# Substitutions in a nanobody designed against an Oscillospiraceae nucleotidyltransferase

Target nucleotidyltransferase: MSVYTTNEIADKVRPIAEAYGIDKVYLFGSYARGEATENSDIDFYVEFSKPLGLRYCSFFSDIEESVGKSVDIITKDGLYNPVTLSMNEPLIKRILEERKCIYE

Starting nanobody, numbered sequentially along the chain: QVQLQESGGGLVQPGGSLRLSCAASGDISYIKFVGWYRQAPGHQRELVAVKDSDDEAEYTESVKGRFTISRDNARKMVYLQMNSLKPEDTAVYYCNALRDFYPPREGDKPRYWGQGTQVTVSS

In silico complex, binder last:
Amino acid sequence: MSVYTTNEIADKVRPIAEAYGIDKVYLFGSYARGEATENSDIDFYVEFSKPLGLRYCSFFSDIEESVGKSVDIITKDGLYNPVTLSMNEPLIKRILEERKCIYE
Amino acid sequence: QVQLQESGGGLVQPGGSLRLSCAASGDISYIKFVGWYRQAPGHQRELVAVKDSDDEAEYTESVKGRFTISRDNARKMVYLQMNSLKPEDTAVYYCNALRDFYPPREGDKPRYWGQGTQVTVSS
């Protein structure tokens, strides 16, 4: 197992983000902080303007297969959902501090 | 934490039918999508069927018209009815649950897998 560079992740993600019409993809978490190990998950924050619906399942699978590691994907709509916003504030702060744009 | 356990696999002749079951336990309140994947030896795991909480379903092309995914929320069960089985359907079948695309709550994972159940369609 390997620890990817930011550029390696960006190269793997780019064609998938294009195919699904994703507006922006950011890394956060240990990969964004430069603290990843070979067992680290890759954490993504994504923005898209058109809902994916059931295509979210294939999007998630395509990213996971492309990087060959466990991933988590958090969306803008989920992160800033008014119902859960107060619970999400610590995560919002962490993402804003750490994030690295890898697709736009 | 969610746990998934499949059952219902086995050996069947071409043209036969099987019904796979997946029992879920734990807190499933944040699970938006349930599905079935399969993996044949030497192949990548592939999506077979997926169903969301709004009862929309999609299937991979090779199983359309033959397989039906369903769920029973009261019993925390997901099913895959497989009809007109073919030798190329031979694989380990995995139940899968995927979280909504919102931020995780304490202790939840983005995705959960069962251990798999073998389906073998004899030639």

All structures and outcomes described here are computational predictions, not experimental measurements.

## Pro110Ser

Pro110Ser, in the nanobody's CDR3 loop, is inferior by the score to the starting design, which remains the incumbent. Serine keeps proline's contacts with target Phe60 and Asp72 and adds hydrogen bonds to Asp72 and the Ile73 backbone. Losses elsewhere may outweigh these: binder Arg99 gives up its salt bridge to target Asp72, and binder Phe101 its packing against target Tyr56 and Thr75.

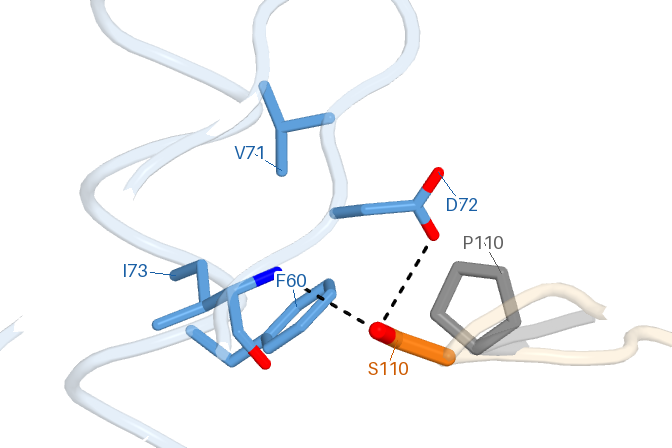
Pro110Ser, with the old side chain gray, the new one orange, and target Phe60, Asp72 and Ile73 blue. Each close-up shows one of several predicted models, with close polar atoms joined by dashes; the text goes by what most predictions agree on, which may be fewer bonds.

## Phe101Ser

Phe101Ser, also in CDR3, leaves the score essentially unchanged and is not retained. Phenylalanine lies against target Tyr56 and Thr75, with a backbone hydrogen bond to the latter, whereas serine meets Gly78. Binder Asp100 takes over the contact with target Tyr56, which may compensate for the missing ring.

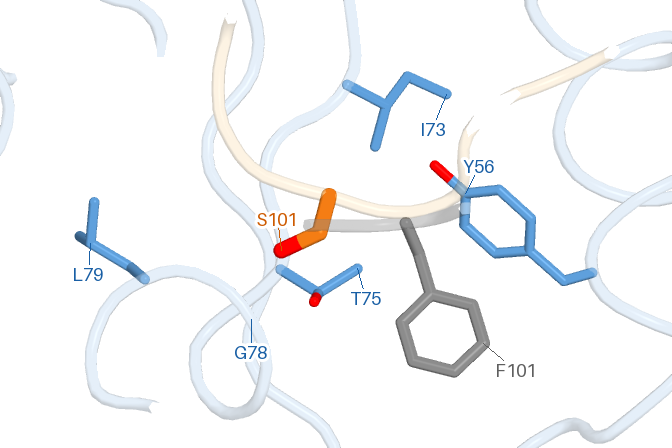
Phe101Ser beside target Tyr56, Thr75 and Gly78.

## Phe33Val/Glu56Gln/Leu98Ser

By the model, Phe33Val/Glu56Gln/Leu98Ser is far less likely to bind, and no reliable complex emerges. In the incumbent, Phe33 of CDR1 and Leu98 of CDR3 together cover target Leu54, Tyr56, Cys57 and Phe60, while Glu56 of CDR2 only grazes that surface. Shrinking both nonpolar side chains plausibly uncovers this hydrophobic patch, although no substitution is isolated.

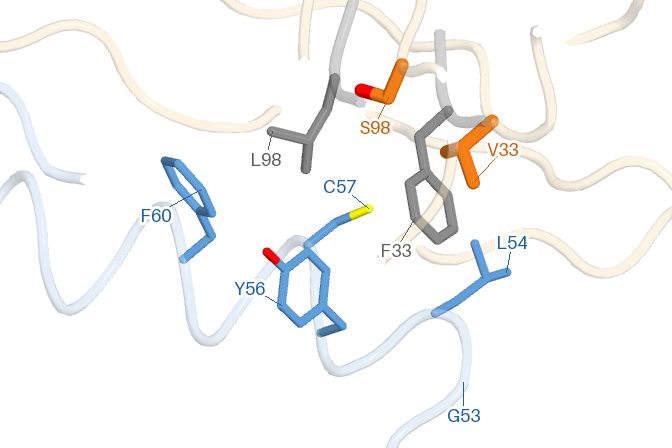
Phe33Val and Leu98Ser with target Leu54, Tyr56, Cys57 and Phe60.

## Asp52Asn/Asp54Glu/Pro103Arg

The variant Asp52Asn/Asp54Glu/Pro103Arg is inferior by the score. Little changes in CDR2, where residue 52 still meets target Leu54 and binder residue 54 still lacks a stable partner. In CDR3, Pro103 nestles among target Ile74, Gly78, Leu79, Asn88 and Leu91, but arginine reaches only Met87. A charged side chain probably suits that largely nonpolar site poorly.

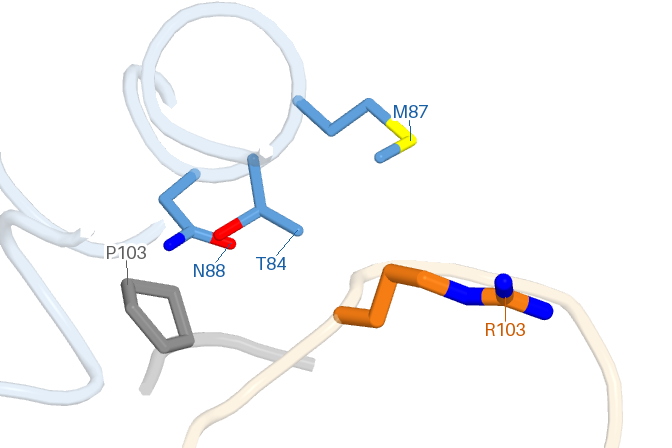
Pro103Arg near target Thr84, Met87 and Asn88, with the old binder overlaid on the new pose.

## Val50Asn/Phe101Ser/Pro110Ser

Val50Asn/Phe101Ser/Pro110Ser is far superior by the score and becomes the incumbent. The nanobody shifts on the target. Its Ser101 hydrogen-bonds to target Asn88 and the Gly78 backbone, its Ser110 to target Asp72 and the Ile73 backbone, and its Asp100 pairs backbones with target Thr75. Asn50 of CDR2 keeps valine's contact with target Cys57 but releases Leu54.

Neither serine helps alone, so the gain may reflect a cooperative resettling of CDR3, enough to offset the loss of its Arg99 salt bridge. The share owed to Asn50 is unresolved.

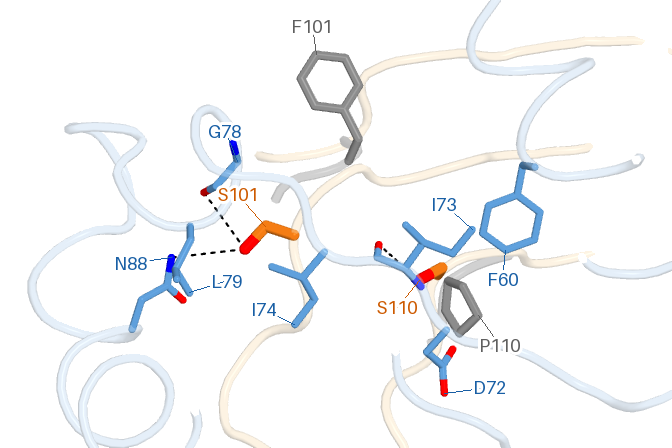
Phe101Ser and Pro110Ser with target Asp72, Ile73, Gly78 and Asn88, the old binder overlaid on the new pose.

## Leu98Asp/Arg99Asp/Ser110Glu

With Leu98Asp/Arg99Asp/Ser110Glu in CDR3, binding is much less likely by the model, which cannot place the nanobody with confidence. Binder Arg99 now makes only marginal contact, but the other positions are engaged. Aspartate at 98 would bring charge onto the hydrophobic patch, and glutamate at 110 would face target Asp72. Both charge burial and repulsion could contribute.

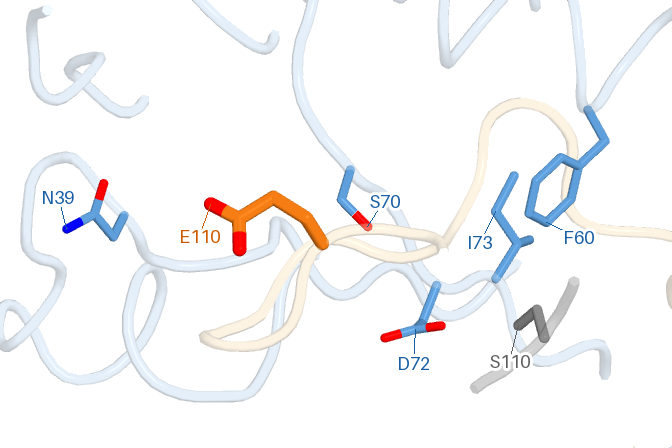
Ser110Glu near target Phe60, Asp72 and Ile73, with the variant overlaid on the earlier design's pose.

## Tyr102Pro

The single CDR3 substitution Tyr102Pro is superior by the score and is carried forward. Tyrosine contacts target Asp72, Ile74 and Leu91, while proline sits among Ile74, Leu79, Asn88 and Leu91. This is much the same site that binder Pro103 occupies in the starting design, suggesting that it suits a compact, nonpolar ring.

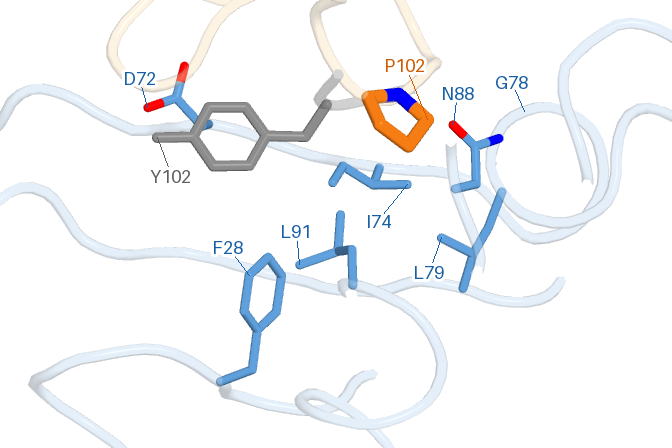
Tyr102Pro among target Ile74, Leu79, Asn88 and Leu91.

## Lys51Val/Glu58Val/Pro102Thr

Against the new incumbent, Lys51Val/Glu58Val/Pro102Thr is markedly inferior by the score. In CDR2, position 51 is peripheral and Val58 preserves the contact with target Leu54. Thr102, however, leaves proline's hydrophobic site for target Gly78, and binder Ser101 replaces Asp100 as the backbone partner of target Thr75. This slip in CDR3 register is a likely cause.

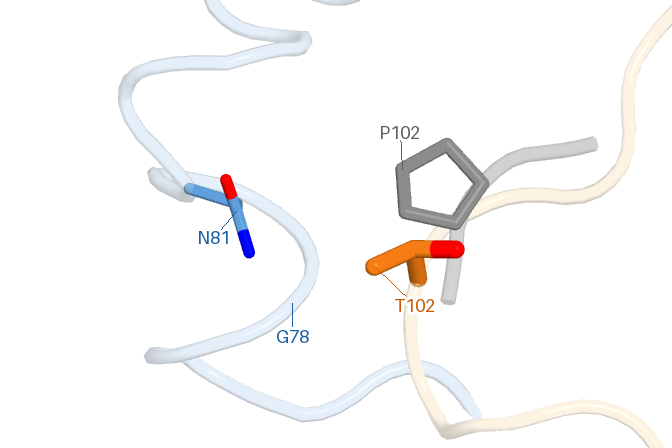
Pro102Thr beside target Gly78 and Asn81, with the old binder overlaid on the new pose.

## Ser101Phe/Pro102Tyr/Ser110Pro

Ser101Phe/Pro102Tyr/Ser110Pro restores the original CDR3 and is far less likely to bind, by the model. Phe101 reclaims target Tyr56 and Thr75 at the expense of binder Asp100, Tyr102 only skims the target, and Pro110 forms none of serine's hydrogen bonds. Only Asn50 distinguishes this variant from the start, so it appears insufficient to sustain the earlier gains.

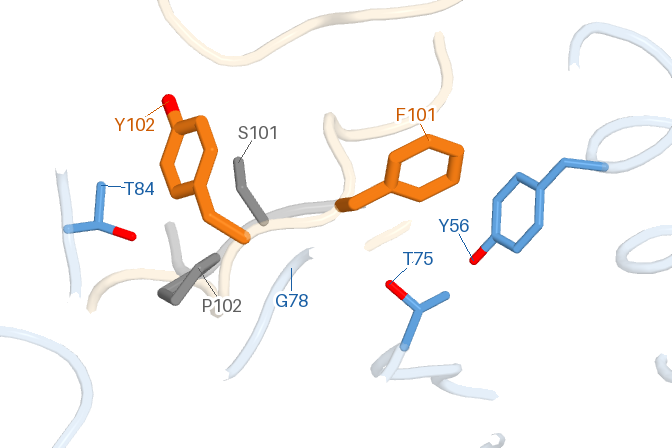
Ser101Phe and Pro102Tyr with target Tyr56, Thr75, Gly78 and Thr84, the old binder overlaid on the new pose.

## Tyr30Asp/Phe33Trp/Ser110Gly

By the score, Tyr30Asp/Phe33Trp/Ser110Gly is greatly inferior. In CDR1, Asp30 loses tyrosine's contacts with target Thr84 and Met87, while Trp33 retains most of phenylalanine's. In CDR3, Gly110 gives up the hydrogen bonds to target Asp72 and Ile73. Lacking a hydroxyl and being more flexible, glycine may loosen the loop, but its effect cannot be separated from the others.

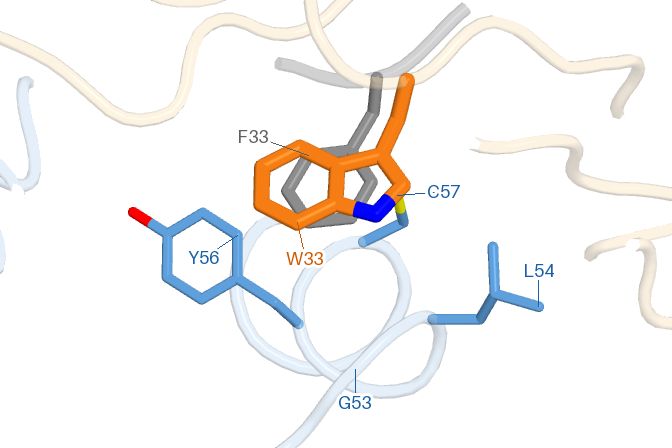
Phe33Trp with target Gly53, Leu54, Tyr56 and Cys57.

## Leu98Phe/Ser101Ile/Arg111Gln

The model makes the CDR3 variant Leu98Phe/Ser101Ile/Arg111Gln much less likely to bind. Phe98 touches the same residues as leucine, but Ile101 moves from target Gly78 to Thr84, and binder Asp100 loses its backbone bonds to target Thr75. Gln111 stays against target Phe60 without arginine's hydrogen bond to Ser61 or salt bridge to Glu64. The loss of these polar anchors probably matters.

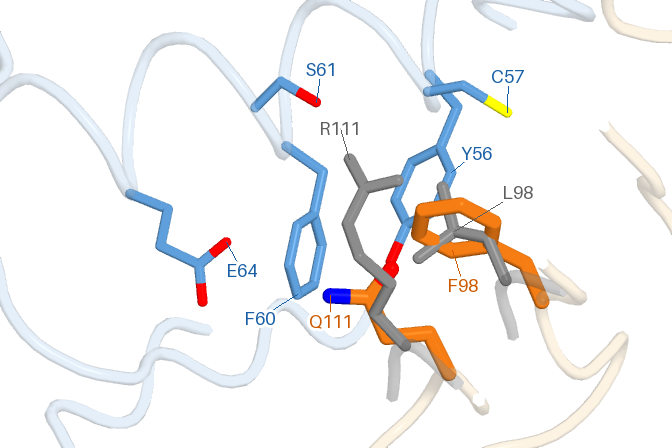
Leu98Phe and Arg111Gln with target Tyr56, Phe60, Ser61 and Glu64.

## Asp52Glu/Glu58Arg/Arg111Ile

Asp52Glu/Glu58Arg/Arg111Ile proves far inferior by the score. In CDR2, Arg58 still rests against target Leu54, while Glu52 scarcely reaches it. Ile111 of CDR3 keeps target Phe60 but has no polar group for Ser61 or Glu64, and binder Asp100 again loses its backbone pairing. Both replacements of Arg111 suggest that its charge is useful, although neither is tested alone.

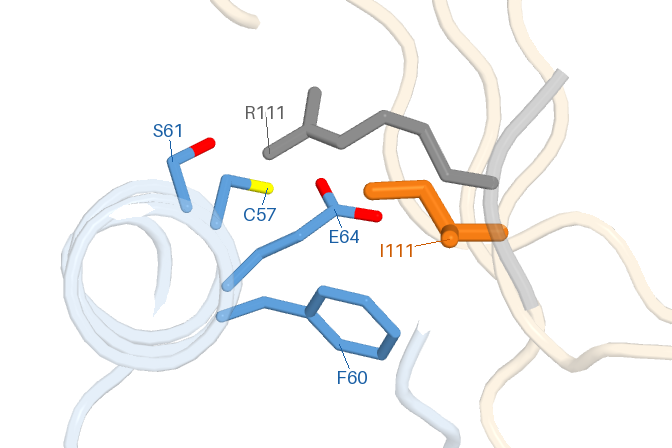
Arg111Ile beside target Phe60, Ser61 and Glu64.

## Lys109His

Lys109His, in CDR3, is about as likely to bind as the incumbent, by the model, and lysine stays. Its salt bridge to target Asp41 and hydrogen bond to Ser70 give way to a histidine hydrogen bond with Asp41. This site seems to accept more than one kind of polar partner.

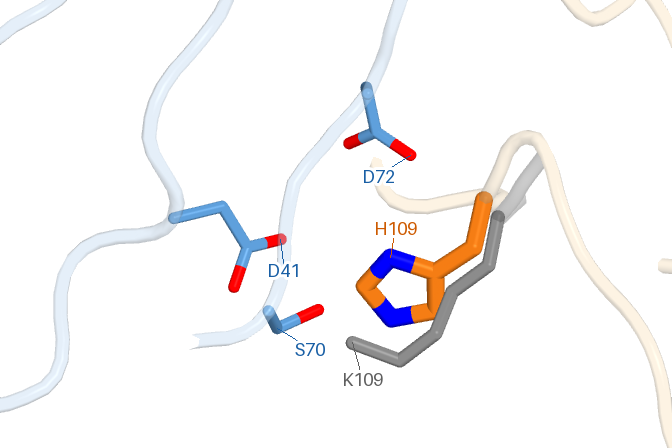
Lys109His with target Asp41, Ser70 and Asp72.

## Phe33Tyr/Glu56Asp/Ser110Asn

The combination Phe33Tyr/Glu56Asp/Ser110Asn is inferior by a wide margin in the score. Tyr33 keeps the CDR1 packing and adds a hydrogen bond to the backbone of target Gly53, and Asp56 remains marginal in CDR2. Asn110 preserves most of serine's interactions but loses the side-chain bond to target Asp72. These modest changes do not readily explain so large a decline.

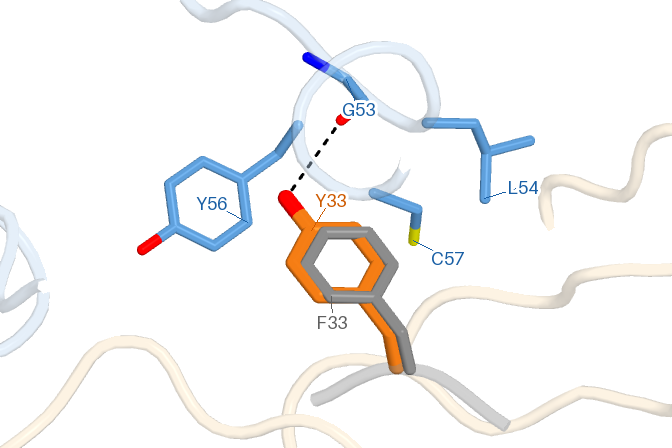
Phe33Tyr beside target Gly53, Leu54, Tyr56 and Cys57.

## Ala57Leu/Arg99Lys/Asp100Leu

Binding is less likely, by the model, with Ala57Leu/Arg99Lys/Asp100Leu. Positions 57 in CDR2 and 99 in CDR3 only brush the target before and after. Leu100 still lies against target Tyr56 and Thr75 but loses aspartate's hydrogen bonds to Thr75, and binder Lys109 loses its salt bridge. Nonpolar packing alone seems a poor replacement for the polar network at 100.

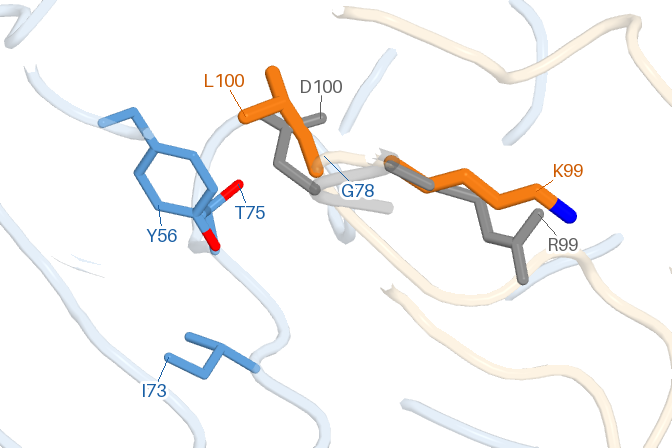
Arg99Lys and Asp100Leu with target Tyr56, Ile73 and Thr75.

## Leu98Glu/Asp100Phe/Ser110Val

Leu98Glu/Asp100Phe/Ser110Val, all within CDR3, is far inferior by the score. Charged Glu98 largely withdraws from the hydrophobic patch, Phe100 leaves target Tyr56 and Thr75 for Asn81, and Val110 touches target Phe60 without forming hydrogen bonds. Three attachment points deteriorate together, and any of them could contribute.

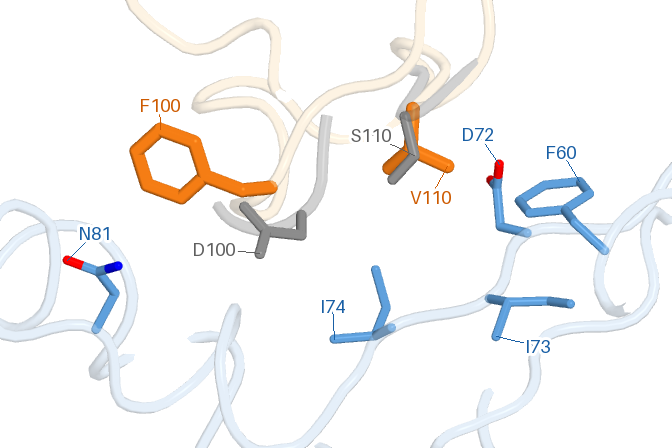
Asp100Phe and Ser110Val with target Phe60, Asp72 and Asn81, the old binder overlaid on the new pose.

## Glu58Tyr

Glu58Tyr, in CDR2, is inferior by the score. Glutamate rests against target Leu54, presumably through its methylene groups, whereas tyrosine makes only glancing contact. Binder Asn50 also parts from target Cys57. The bulky, less flexible ring may fit this edge of the patch poorly.

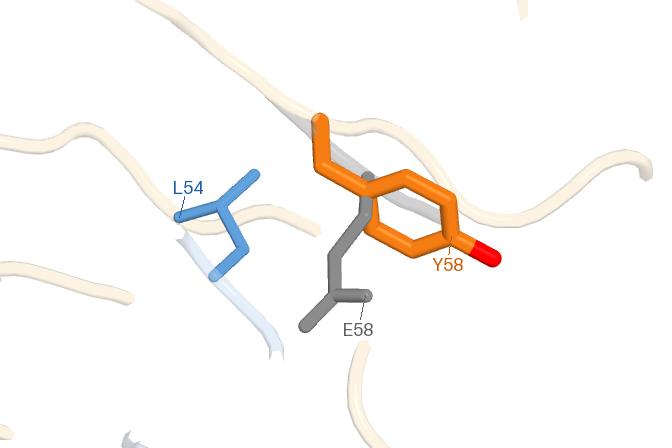
Glu58Tyr beside target Leu54.

## Asp55Gly/Pro103Gly/Lys109Arg

By the model, Asp55Gly/Pro103Gly/Lys109Arg is more likely to bind, and it replaces the incumbent. Neither position 55 in CDR2 nor, by this stage, 103 in CDR3 has a persistent target contact before or after substitution. Arg109 keeps the salt bridge to target Asp41 but drops the bond to Ser70, while binder Ser110 gains packing against target Asp72. The contacts offer no clear explanation, and no single substitution can be credited.

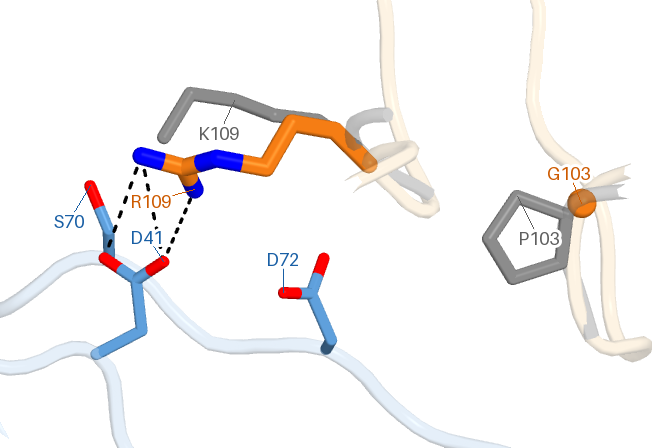
Pro103Gly and Lys109Arg with target Asp41, Ser70 and Asp72.

## The resulting design and the target's preferences

The best design overall: QVQLQESGGGLVQPGGSLRLSCAASGDISYIKFVGWYRQAPGHQRELVANKDSDGEAEYTESVKGRFTISRDNARKMVYLQMNSLKPEDTAVYYCNALRDSPGPREGDRSRYWGQGTQVTVSS

It carries Val50Asn/Asp55Gly/Phe101Ser/Tyr102Pro/Pro103Gly/Lys109Arg/Pro110Ser, is far superior to the start by the score, and has a confidently predicted interface.

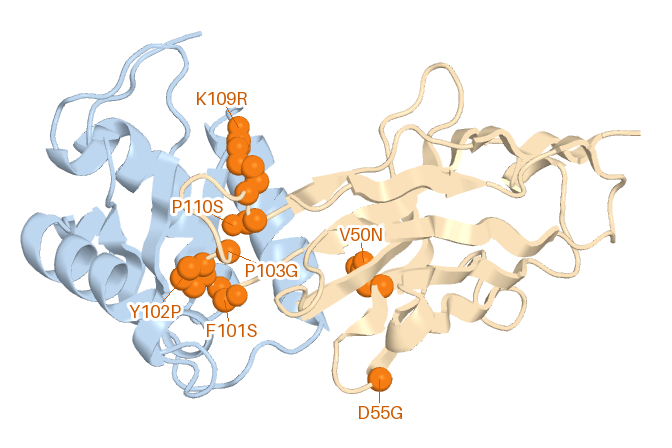
The final complex, with the target pale blue, the binder pale orange, and side chains that differ from the start as orange spheres.

The predictions favor nonpolar cover for two target surfaces. Binder Phe33 and Leu98 cover the helical patch of target Leu54, Tyr56, Cys57 and Phe60, with binder Asn50, Asp52 and Glu58 at its rim. A compact proline at binder position 102 suits the site formed by target Ile74, Leu79, Asn88 and Leu91, a preference supported by a single substitution.

They also favor polar anchors along CDR3: Asp100 hydrogen-bonded to target Thr75, Ser110 to target Asp72 and Ile73, and Arg111 paired with target Ser61 and Glu64. Position 109 appears more tolerant, accepting lysine, histidine or arginine opposite target Asp41. The small serines at binder positions 101 and 110 are favored together, alongside Asn50, and not singly.

Variants that put small polar or acidic residues at binder position 98, remove the charge at 111, or replace Asp100 or Ser110 all fare worse, although this evidence comes from combined substitutions. Tyrosine at 58 is disfavored on its own. Once the backbone of binder Asp100 pairs with target Thr75, the predictions consistently favor leaving that pairing undisturbed.